# Mutating an antibody Fv against a PH domain-containing protein

The starting design is an antibody Fv that sits across strands and a helical stretch of its target, a PH domain-containing protein from Streptomycetaceae.

Target sequence, possibly one domain of the protein: MVHLARPVLRPVPAVRREACGAQRGELSITRAPGVPALIRWQPAGGEPVDLLPPYRLDRVEIRRSHRASLHGLTAGVRLVTAGRSLLFLVPPADLPALALAAASTRRAP

Starting design: VH: EVQLVESGGGLVQPGGSLRLSCAASGFTFSSYDMNWVRQAPGKGLEWVSWIGKDDGYKYYADSVKGRFTISRDNAKNSLSLQMNSLRDEDTAVYYCARDGHYRGQDPLDVWGQGTTVTVSS VL: DIQMTQSPSSVSASVGDRVTITCRASQGISNYLAWYQQKPGKAPKFLIYAASRLQSGVPSRFSGSGSGTDFTLTISSLQPEDFATYYCLQTLLLPKTFGGGTKVEIK

In silico complex, binder last:
Amino acid sequence: MVHLARPVLRPVPAVRREACGAQRGELSITRAPGVPALIRWQPAGGEPVDLLPPYRLDRVEIRRSHRASLHGLTAGVRLVTAGRSLLFLVPPADLPALALAAASTRRAP
Amino acid sequence: EVQLVESGGGLVQPGGSLRLSCAASGFTFSSYDMNWVRQAPGKGLEWVSWIGKDDGYKYYADSVKGRFTISRDNAKNSLSLQMNSLRDEDTAVYYCARDGHYRGQDPLDVWGQGTTVTVSS
Amino acid sequence: DIQMTQSPSSVSASVGDRVTITCRASQGISNYLAWYQQKPGKAPKFLIYAASRLQSGVPSRFSGSGSGTDFTLTISSLQPEDFATYYCLQTLLLPKTFGGGTKVEIK
């Protein structure tokens, strides 16, 4: 008898800030017992991007658009992944979940 | 050998400005995120501001946002806090402190001795 | 923001006593908690990270425990040099937030 635990997925609405503008989408956090968290960026109307752990999440001050503010996407973060760093605006209520997911993947040197 | 030394504190009237400095030595300053923490007389510790090792990224406590500006100069191994529109409640000892790298944790592992700011009529 | 509630605000104790200090976070922070010791006129001294791991050079009479929202610092046998104020700090999210402090005084 084998019963595998199902991964828990937590969607986080987000706006990604890019050099040429802003892109709506969703950060999704996948967690399972004994497995490091995985974060995926799903832009609206685009292909998903699996972000390579380990992650570091920095709270940062970044300029918000009027549209992002209307949707409650008011918390600026920088998500540092392997070989890249991405800027997002997310709901403040989702910050603890993002922080815990990112922190769970980091190991001391 | 790892050392942080604050300077620039003093007496200032409400509405005035003051710039604090923190000199770092004994470690690769550009590899560490940095913080300011303050302590009002007889009170507890209050975190004030953070600046990432990539100096374009900063964050502030709500109590100082819009009035204080954190900055760093990696070539000079220095951290700064520009304090404008000072209020009586800004009176405190101001410490600079380094984010440590401890198994994915960022404790404030190294502190300076502090510099005193007094805002008084 | 994550609030840290520290208790008691003070404790009177004798050399050799066991002292327990608690911090409670307003939301889960896993083990992203540090402890500091501060003596009058001095900067805080870093004691513990990750809720339970002692910094190098910290005496083994200090121990930390907890995960999630409830954390404790214990001094198993209080020494004269341990009379100080102790602070917890959550390190999961900016703004970093300290507990209100616990002053350990001579009885």

Numbering is sequential along each chain. Antibody residues are labelled VH or VL, and the others belong to the target. VH meets the strand region around Arg56 to Glu61 and Arg78, and its CDR-H3 loop reaches Arg106. VL lies mainly along the helical surface from Leu95 to Ala103.

All structures and effects described here come from computation, not from experiment. Each variant is made from and compared with the template, the best design so far.

## VH glycine 104 to tyrosine, VL leucine 92 to phenylalanine

What do aromatic rings do in CDR-H3 and CDR-L3?

Result: Predicted affinity is much lower. In the template, the VH Gly104 backbone hydrogen-bonds to Arg106, and VL Leu92 rests against Ala99 and Leu100. The rings may crowd these sites, but the variant cannot be placed reliably, so its contacts are unknown.

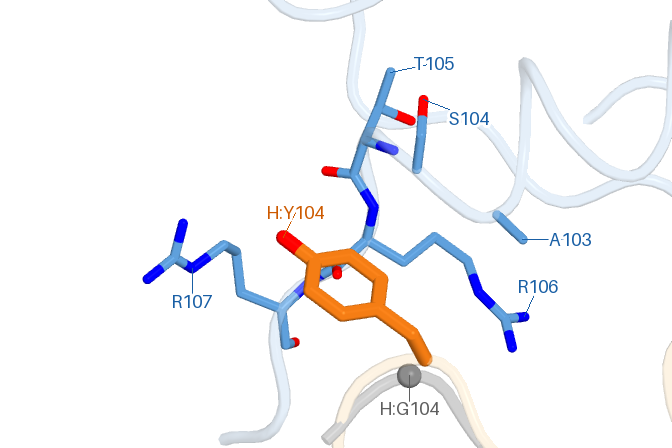
VH glycine 104 to tyrosine overlaid on the template near Ala103 to Arg107, with the old side chain gray, the new one orange and target residues blue. These views use one predicted model apiece and draw its polar contacts as dashes; the text follows the consensus of the predictions, so the two can differ.

## VL leucine 92 to isoleucine, VL leucine 93 to glutamate

How does CDR-L3 respond to different branching and a charge?

Result: The pair is predicted to destabilize the complex severely. VL Leu93 originally touches Arg59, Leu95, Pro96 and Ala99. Burying glutamate on this mostly nonpolar patch could be costly, although the pose is uncertain and neither mutation is tested alone.

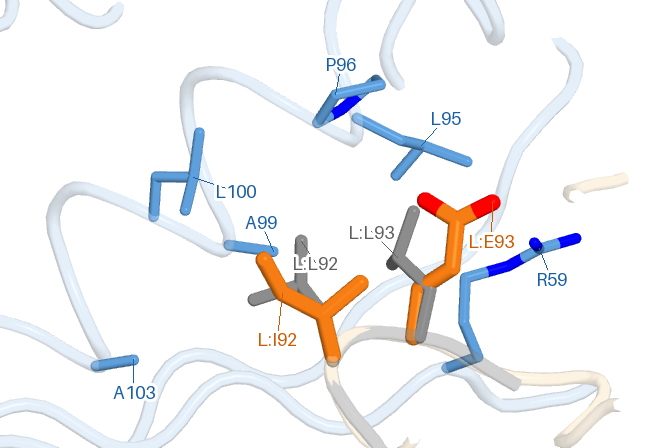
VL leucine 92 to isoleucine and leucine 93 to glutamate, overlaid on the template near Leu95, Ala99 and Leu100.

## VH lysine 53 to glutamate, VH glycine 104 to tyrosine

What happens when a CDR-H2 charge reversal accompanies the tyrosine?

Result: Predicted binding is greatly reduced. VH Lys53 lies near the similarly charged Arg56, so glutamate could in principle relieve repulsion. No dependable pose emerges, and replacing VH Gly104 may mask any benefit.

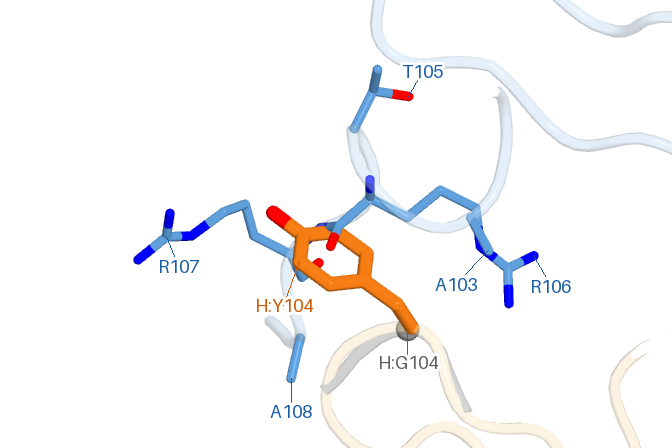
VH glycine 104 to tyrosine, overlaid on the template near Thr105, Arg106 and Arg107.

## VH tyrosine 57 to serine, VL glutamine 27 to leucine

What follows from a smaller CDR-H2 residue and a less polar CDR-L1?

Result: Predicted affinity decreases sharply. The template's VH Tyr57 lies against Val60, Arg78 and Leu87, while VL Gln27 touches Pro96. Serine probably cannot cover the same surface as the ring, but the new contacts are unresolved and either mutation may contribute.

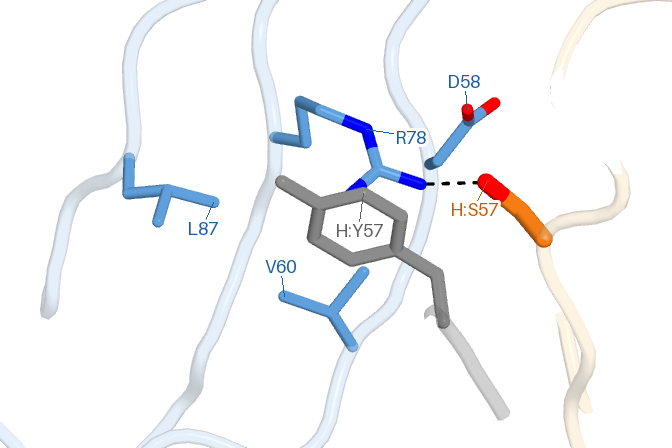
VH tyrosine 57 to serine, with Asp58, Val60, Arg78 and Leu87.

## VH aspartate 33 to glycine, VH tyrosine 57 to arginine

How does a more positive VH fare against the strands?

Result: This variant has far lower predicted affinity. Glycine removes the CDR-H1 carboxylate that pairs with Arg56, and arginine brings positive charge toward Arg78. Both plausibly worsen the charge match, though there is no reliable pose to confirm it.

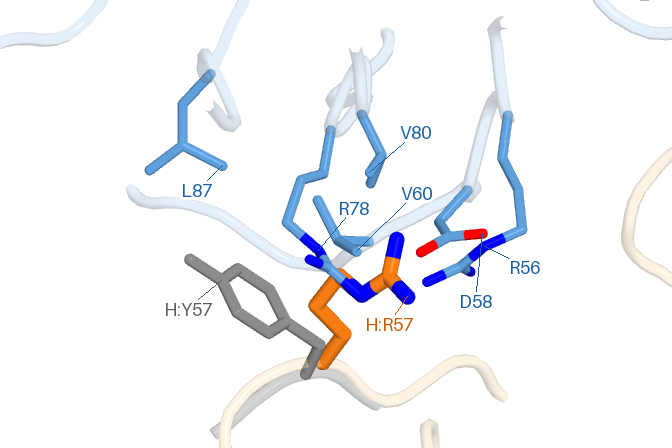
VH tyrosine 57 to arginine, overlaid on the template near Val60, Arg78 and Leu87.

## VH lysine 58 to leucine, VL tyrosine 32 to arginine

What if CDR-H2 gives up a positive charge and CDR-L1 takes one on?

Result: Strong destabilization of the complex is predicted. VH Lys58 bonds to Glu61 backbone to backbone, which leucine could also do. VL Tyr32 touches Ala103 and hydrogen-bonds to its backbone, a fit that arginine may not reproduce. The variant's placement is unclear.

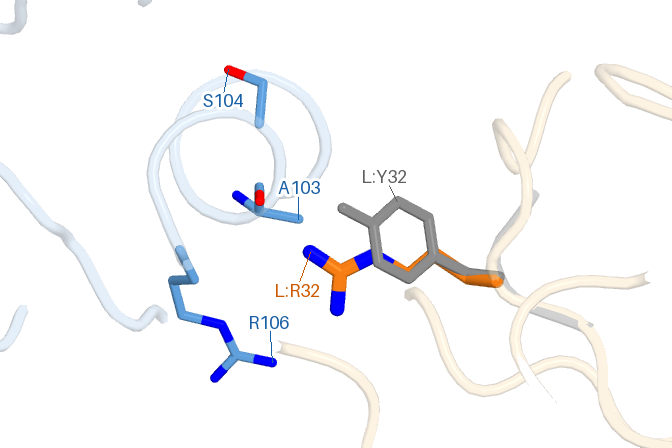
VL tyrosine 32 to arginine, overlaid on the template near Ala103, Ser104 and Arg106.

## VH glycine 104 to glutamine

What does changing this glycine alone do?

Result: Predicted affinity decreases steeply. The template has a backbone hydrogen bond to Arg106 here, whereas the variant finds no convincing pose. This single mutation suggests that the loop needs glycine's small size or its unusual backbone freedom.

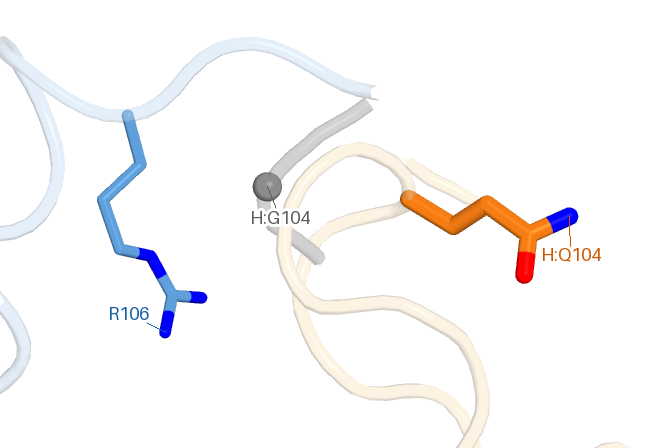
VH glycine 104 to glutamine, overlaid on the template beside Arg106.

## VH glycine 104 to alanine, VH aspartate 106 to asparagine

How do subtler changes in CDR-H3 compare?

Result: Predicted binding is again much reduced. Alanine adds only a methyl group, but asparagine removes the charge behind the salt bridge from VH Asp106 to the target's Arg106. Either could matter, and the new arrangement is uncertain.

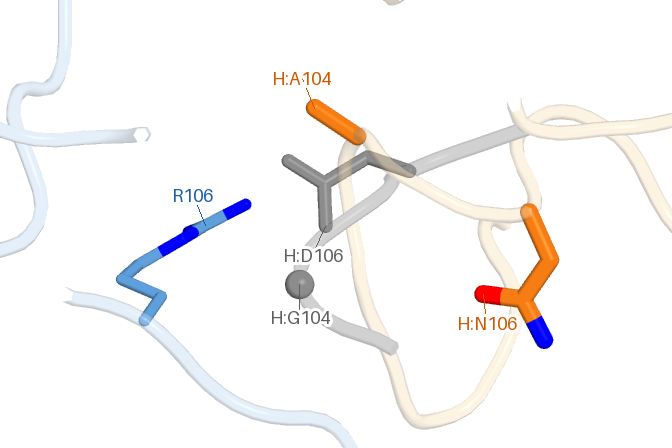
VH glycine 104 to alanine and aspartate 106 to asparagine, overlaid on the template beside the target's Arg106.

## VH aspartate 99 to threonine, VL asparagine 31 to aspartate

What comes of moving a negative charge from CDR-H3 to CDR-L1?

Result: Predicted affinity is higher, and both mutations enter the template. Neither position contacts the target steadily before or after, but VL Tyr32 gains contact with Leu100. The effect may be indirect, through loop shape or longer-range electrostatics, and cannot be assigned to either mutation.

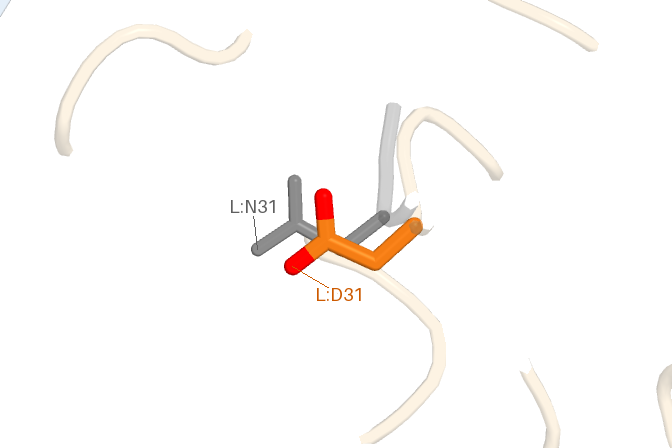
VL asparagine 31 to aspartate, with no target residue near enough to draw.

## VH aspartate 55 to tyrosine, VH glycine 104 to methionine

How does the new template respond to bulkier VH loops?

Result: These mutations are predicted to destabilize the complex greatly. In this template VH Asp55 forms a salt bridge with Arg78, which tyrosine cannot keep. VH Gly104 only grazes Arg106, though it may still shape its loop. The variant's own contacts cannot be established.

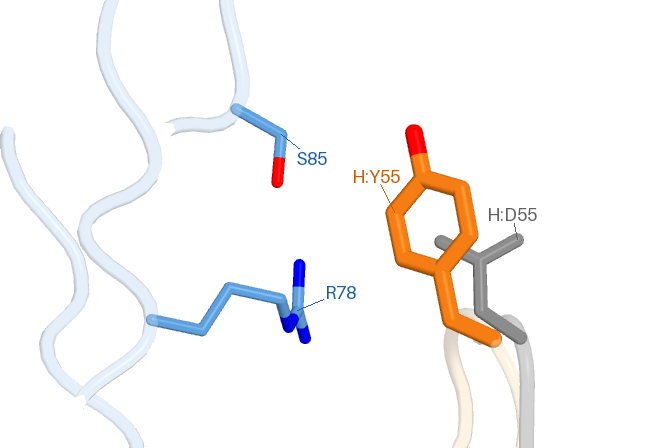
VH aspartate 55 to tyrosine, with Arg78 and Ser85.

## VL serine 30 to methionine

What does a longer, nonpolar side chain do at the edge of the interface?

Result: Predicted affinity is far lower. VL Ser30, in CDR-L1, only brushes Leu100, and the variant has no well-defined placement. So slight a contact does not explain so large a loss.

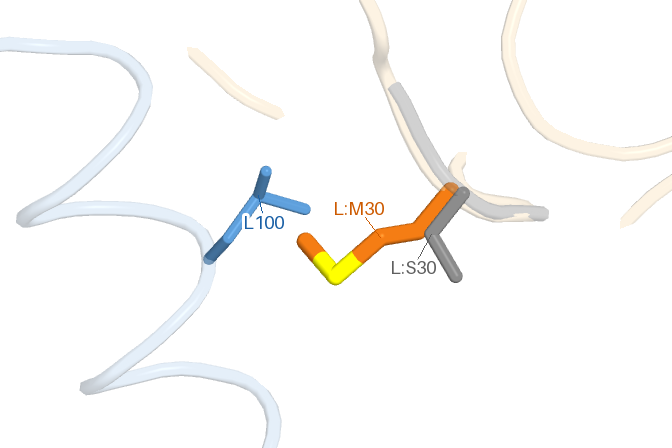
VL serine 30 to methionine, overlaid on the template beside Leu100.

## VH lysine 58 to arginine, VH glycine 104 to glutamine

What if the CDR-H3 glutamine comes with a charge-preserving swap?

Result: Predicted binding is sharply reduced. Arginine could retain the backbone bond to Glu61, although no trustworthy pose shows this. Glutamine is the likelier cause, given its earlier effect alone.

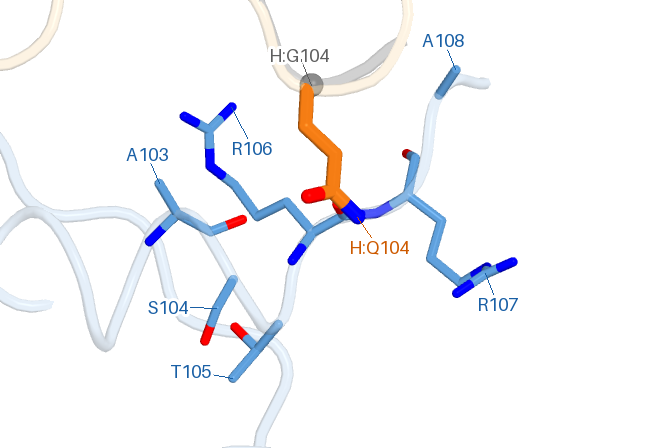
VH glycine 104 to glutamine, overlaid on the template near Ala103 to Ala108.

## VL leucine 92 to methionine

How does one hydrophobic side chain compare with another in CDR-L3?

Result: There is a large decrease in predicted affinity. Leucine sits against Ala99 and Leu100, while methionine's contacts remain undetermined. Together with the phenylalanine and isoleucine variants, which carry second mutations, this suggests that shape matters as well as hydrophobicity.

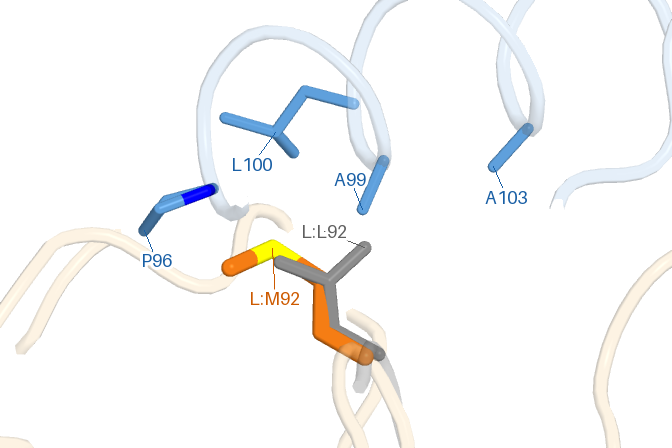
VL leucine 92 to methionine, overlaid on the template near Pro96, Ala99, Leu100 and Ala103.

## VH glycine 52 to tyrosine, VL tyrosine 32 to phenylalanine

What happens with an extra ring in CDR-H2 and one less hydroxyl in CDR-L1?

Result: The complex is predicted to be strongly destabilized. VH Gly52 has no lasting target contact, and VL Tyr32 lies against Leu100 and Ala103. The added ring might distort CDR-H2, or the hydroxyl might matter; the uncertain pose leaves both possibilities open.

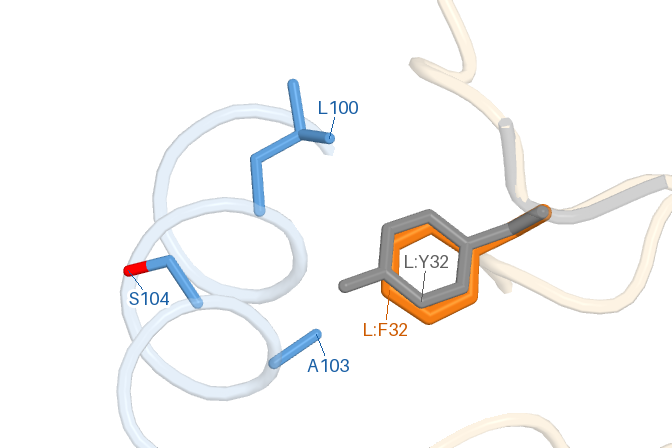
VL tyrosine 32 to phenylalanine, overlaid on the template near Leu100, Ala103 and Ser104.

## VL leucine 94 to asparagine

What does a polar amide do at this CDR-L3 position?

Result: Predicted binding is improved, and the mutation joins the template. VL Leu94 rests against Arg59 and hydrogen-bonds to it through the backbone, whereas asparagine makes only glancing contact. Elsewhere, VH Tyr60 gains a backbone hydrogen bond to Glu61, so the benefit may come from the Fv settling differently.

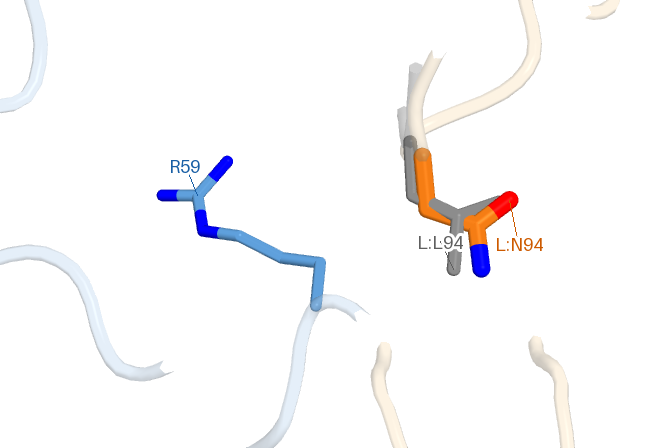
VL leucine 94 to asparagine, with Arg59.

## VH tyrosine 57 to tryptophan

How does a larger ring fare against the strands?

Result: Predicted binding is essentially unchanged, so the template keeps tyrosine. Tryptophan retains the contacts with Val60 and Arg78 and adds Ile62 and Leu87. Either aromatic residue appears to fit, and the extra contact brings no clear gain.

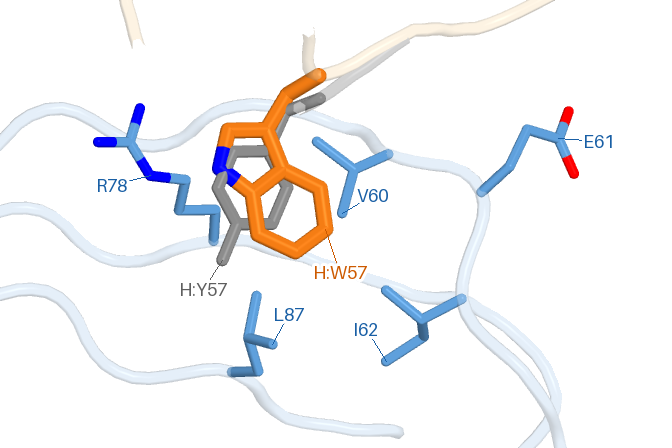
VH tyrosine 57 to tryptophan, with Val60, Ile62, Arg78 and Leu87.

## VL aspartate 31 to serine

What if this CDR-L1 residue becomes small and neutral?

Result: Predicted affinity is much lower, and aspartate stays. In the current template VL Asp31 forms a salt bridge with Arg107, while serine makes no consistent target contact. Losing that charge pair is the likely cause.

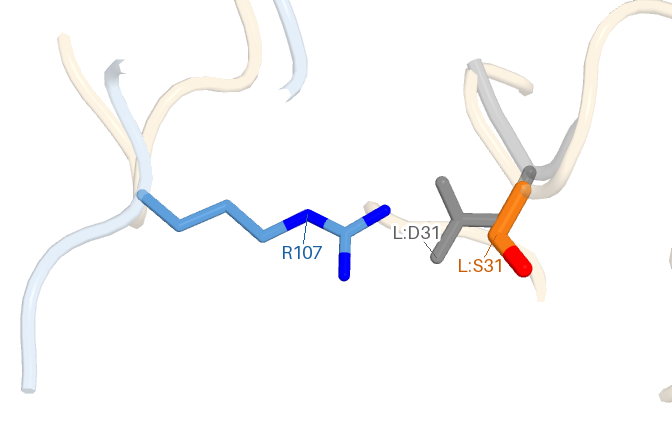
VL aspartate 31 to serine, with Arg107.

## The final design

The best design carries VH aspartate 99 to threonine, VL asparagine 31 to aspartate and VL leucine 94 to asparagine. Its predicted affinity is far higher than the starting design's, and its interface is modelled with moderate confidence.

Final sequence: VH: EVQLVESGGGLVQPGGSLRLSCAASGFTFSSYDMNWVRQAPGKGLEWVSWIGKDDGYKYYADSVKGRFTISRDNAKNSLSLQMNSLRDEDTAVYYCARTGHYRGQDPLDVWGQGTTVTVSS VL: DIQMTQSPSSVSASVGDRVTITCRASQGISDYLAWYQQKPGKAPKFLIYAASRLQSGVPSRFSGSGSGTDFTLTISSLQPEDFATYYCLQTLLNPKTFGGGTKVEIK

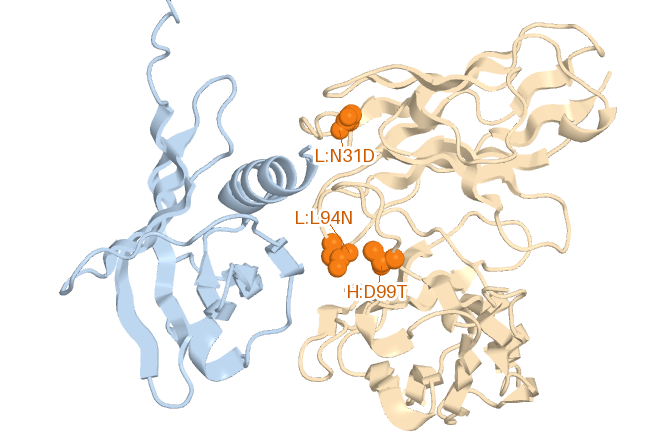
The final complex, with the target pale blue, the Fv pale orange and side chains that differ from the start as orange spheres.

## What this target wants from a binder

The predictions favor acidic side chains facing the target's arginines: VH Asp33 at Arg56, VH Asp106 at Arg106 and VL Asp31 at Arg107. The last has the most direct support.

Over the strands, they favor aromatic cover from VH Trp50, VH Tyr59 and either tyrosine or tryptophan at VH 57. Nearby, Glu61 takes backbone hydrogen bonds from VH Lys58 and VH Tyr60 and a salt bridge from VH Lys65. The helical surface is matched by VL Tyr32 and the leucines at VL 92 and 93, while asparagine is preferred to leucine at VL 94.

The predictions argue against replacing VH Gly104, putting methionine at VL 30 or 92, and removing the charge at VL 31. Paired mutations also suggest, less firmly, avoiding charge at VL 93 and small or positive side chains at VH 57.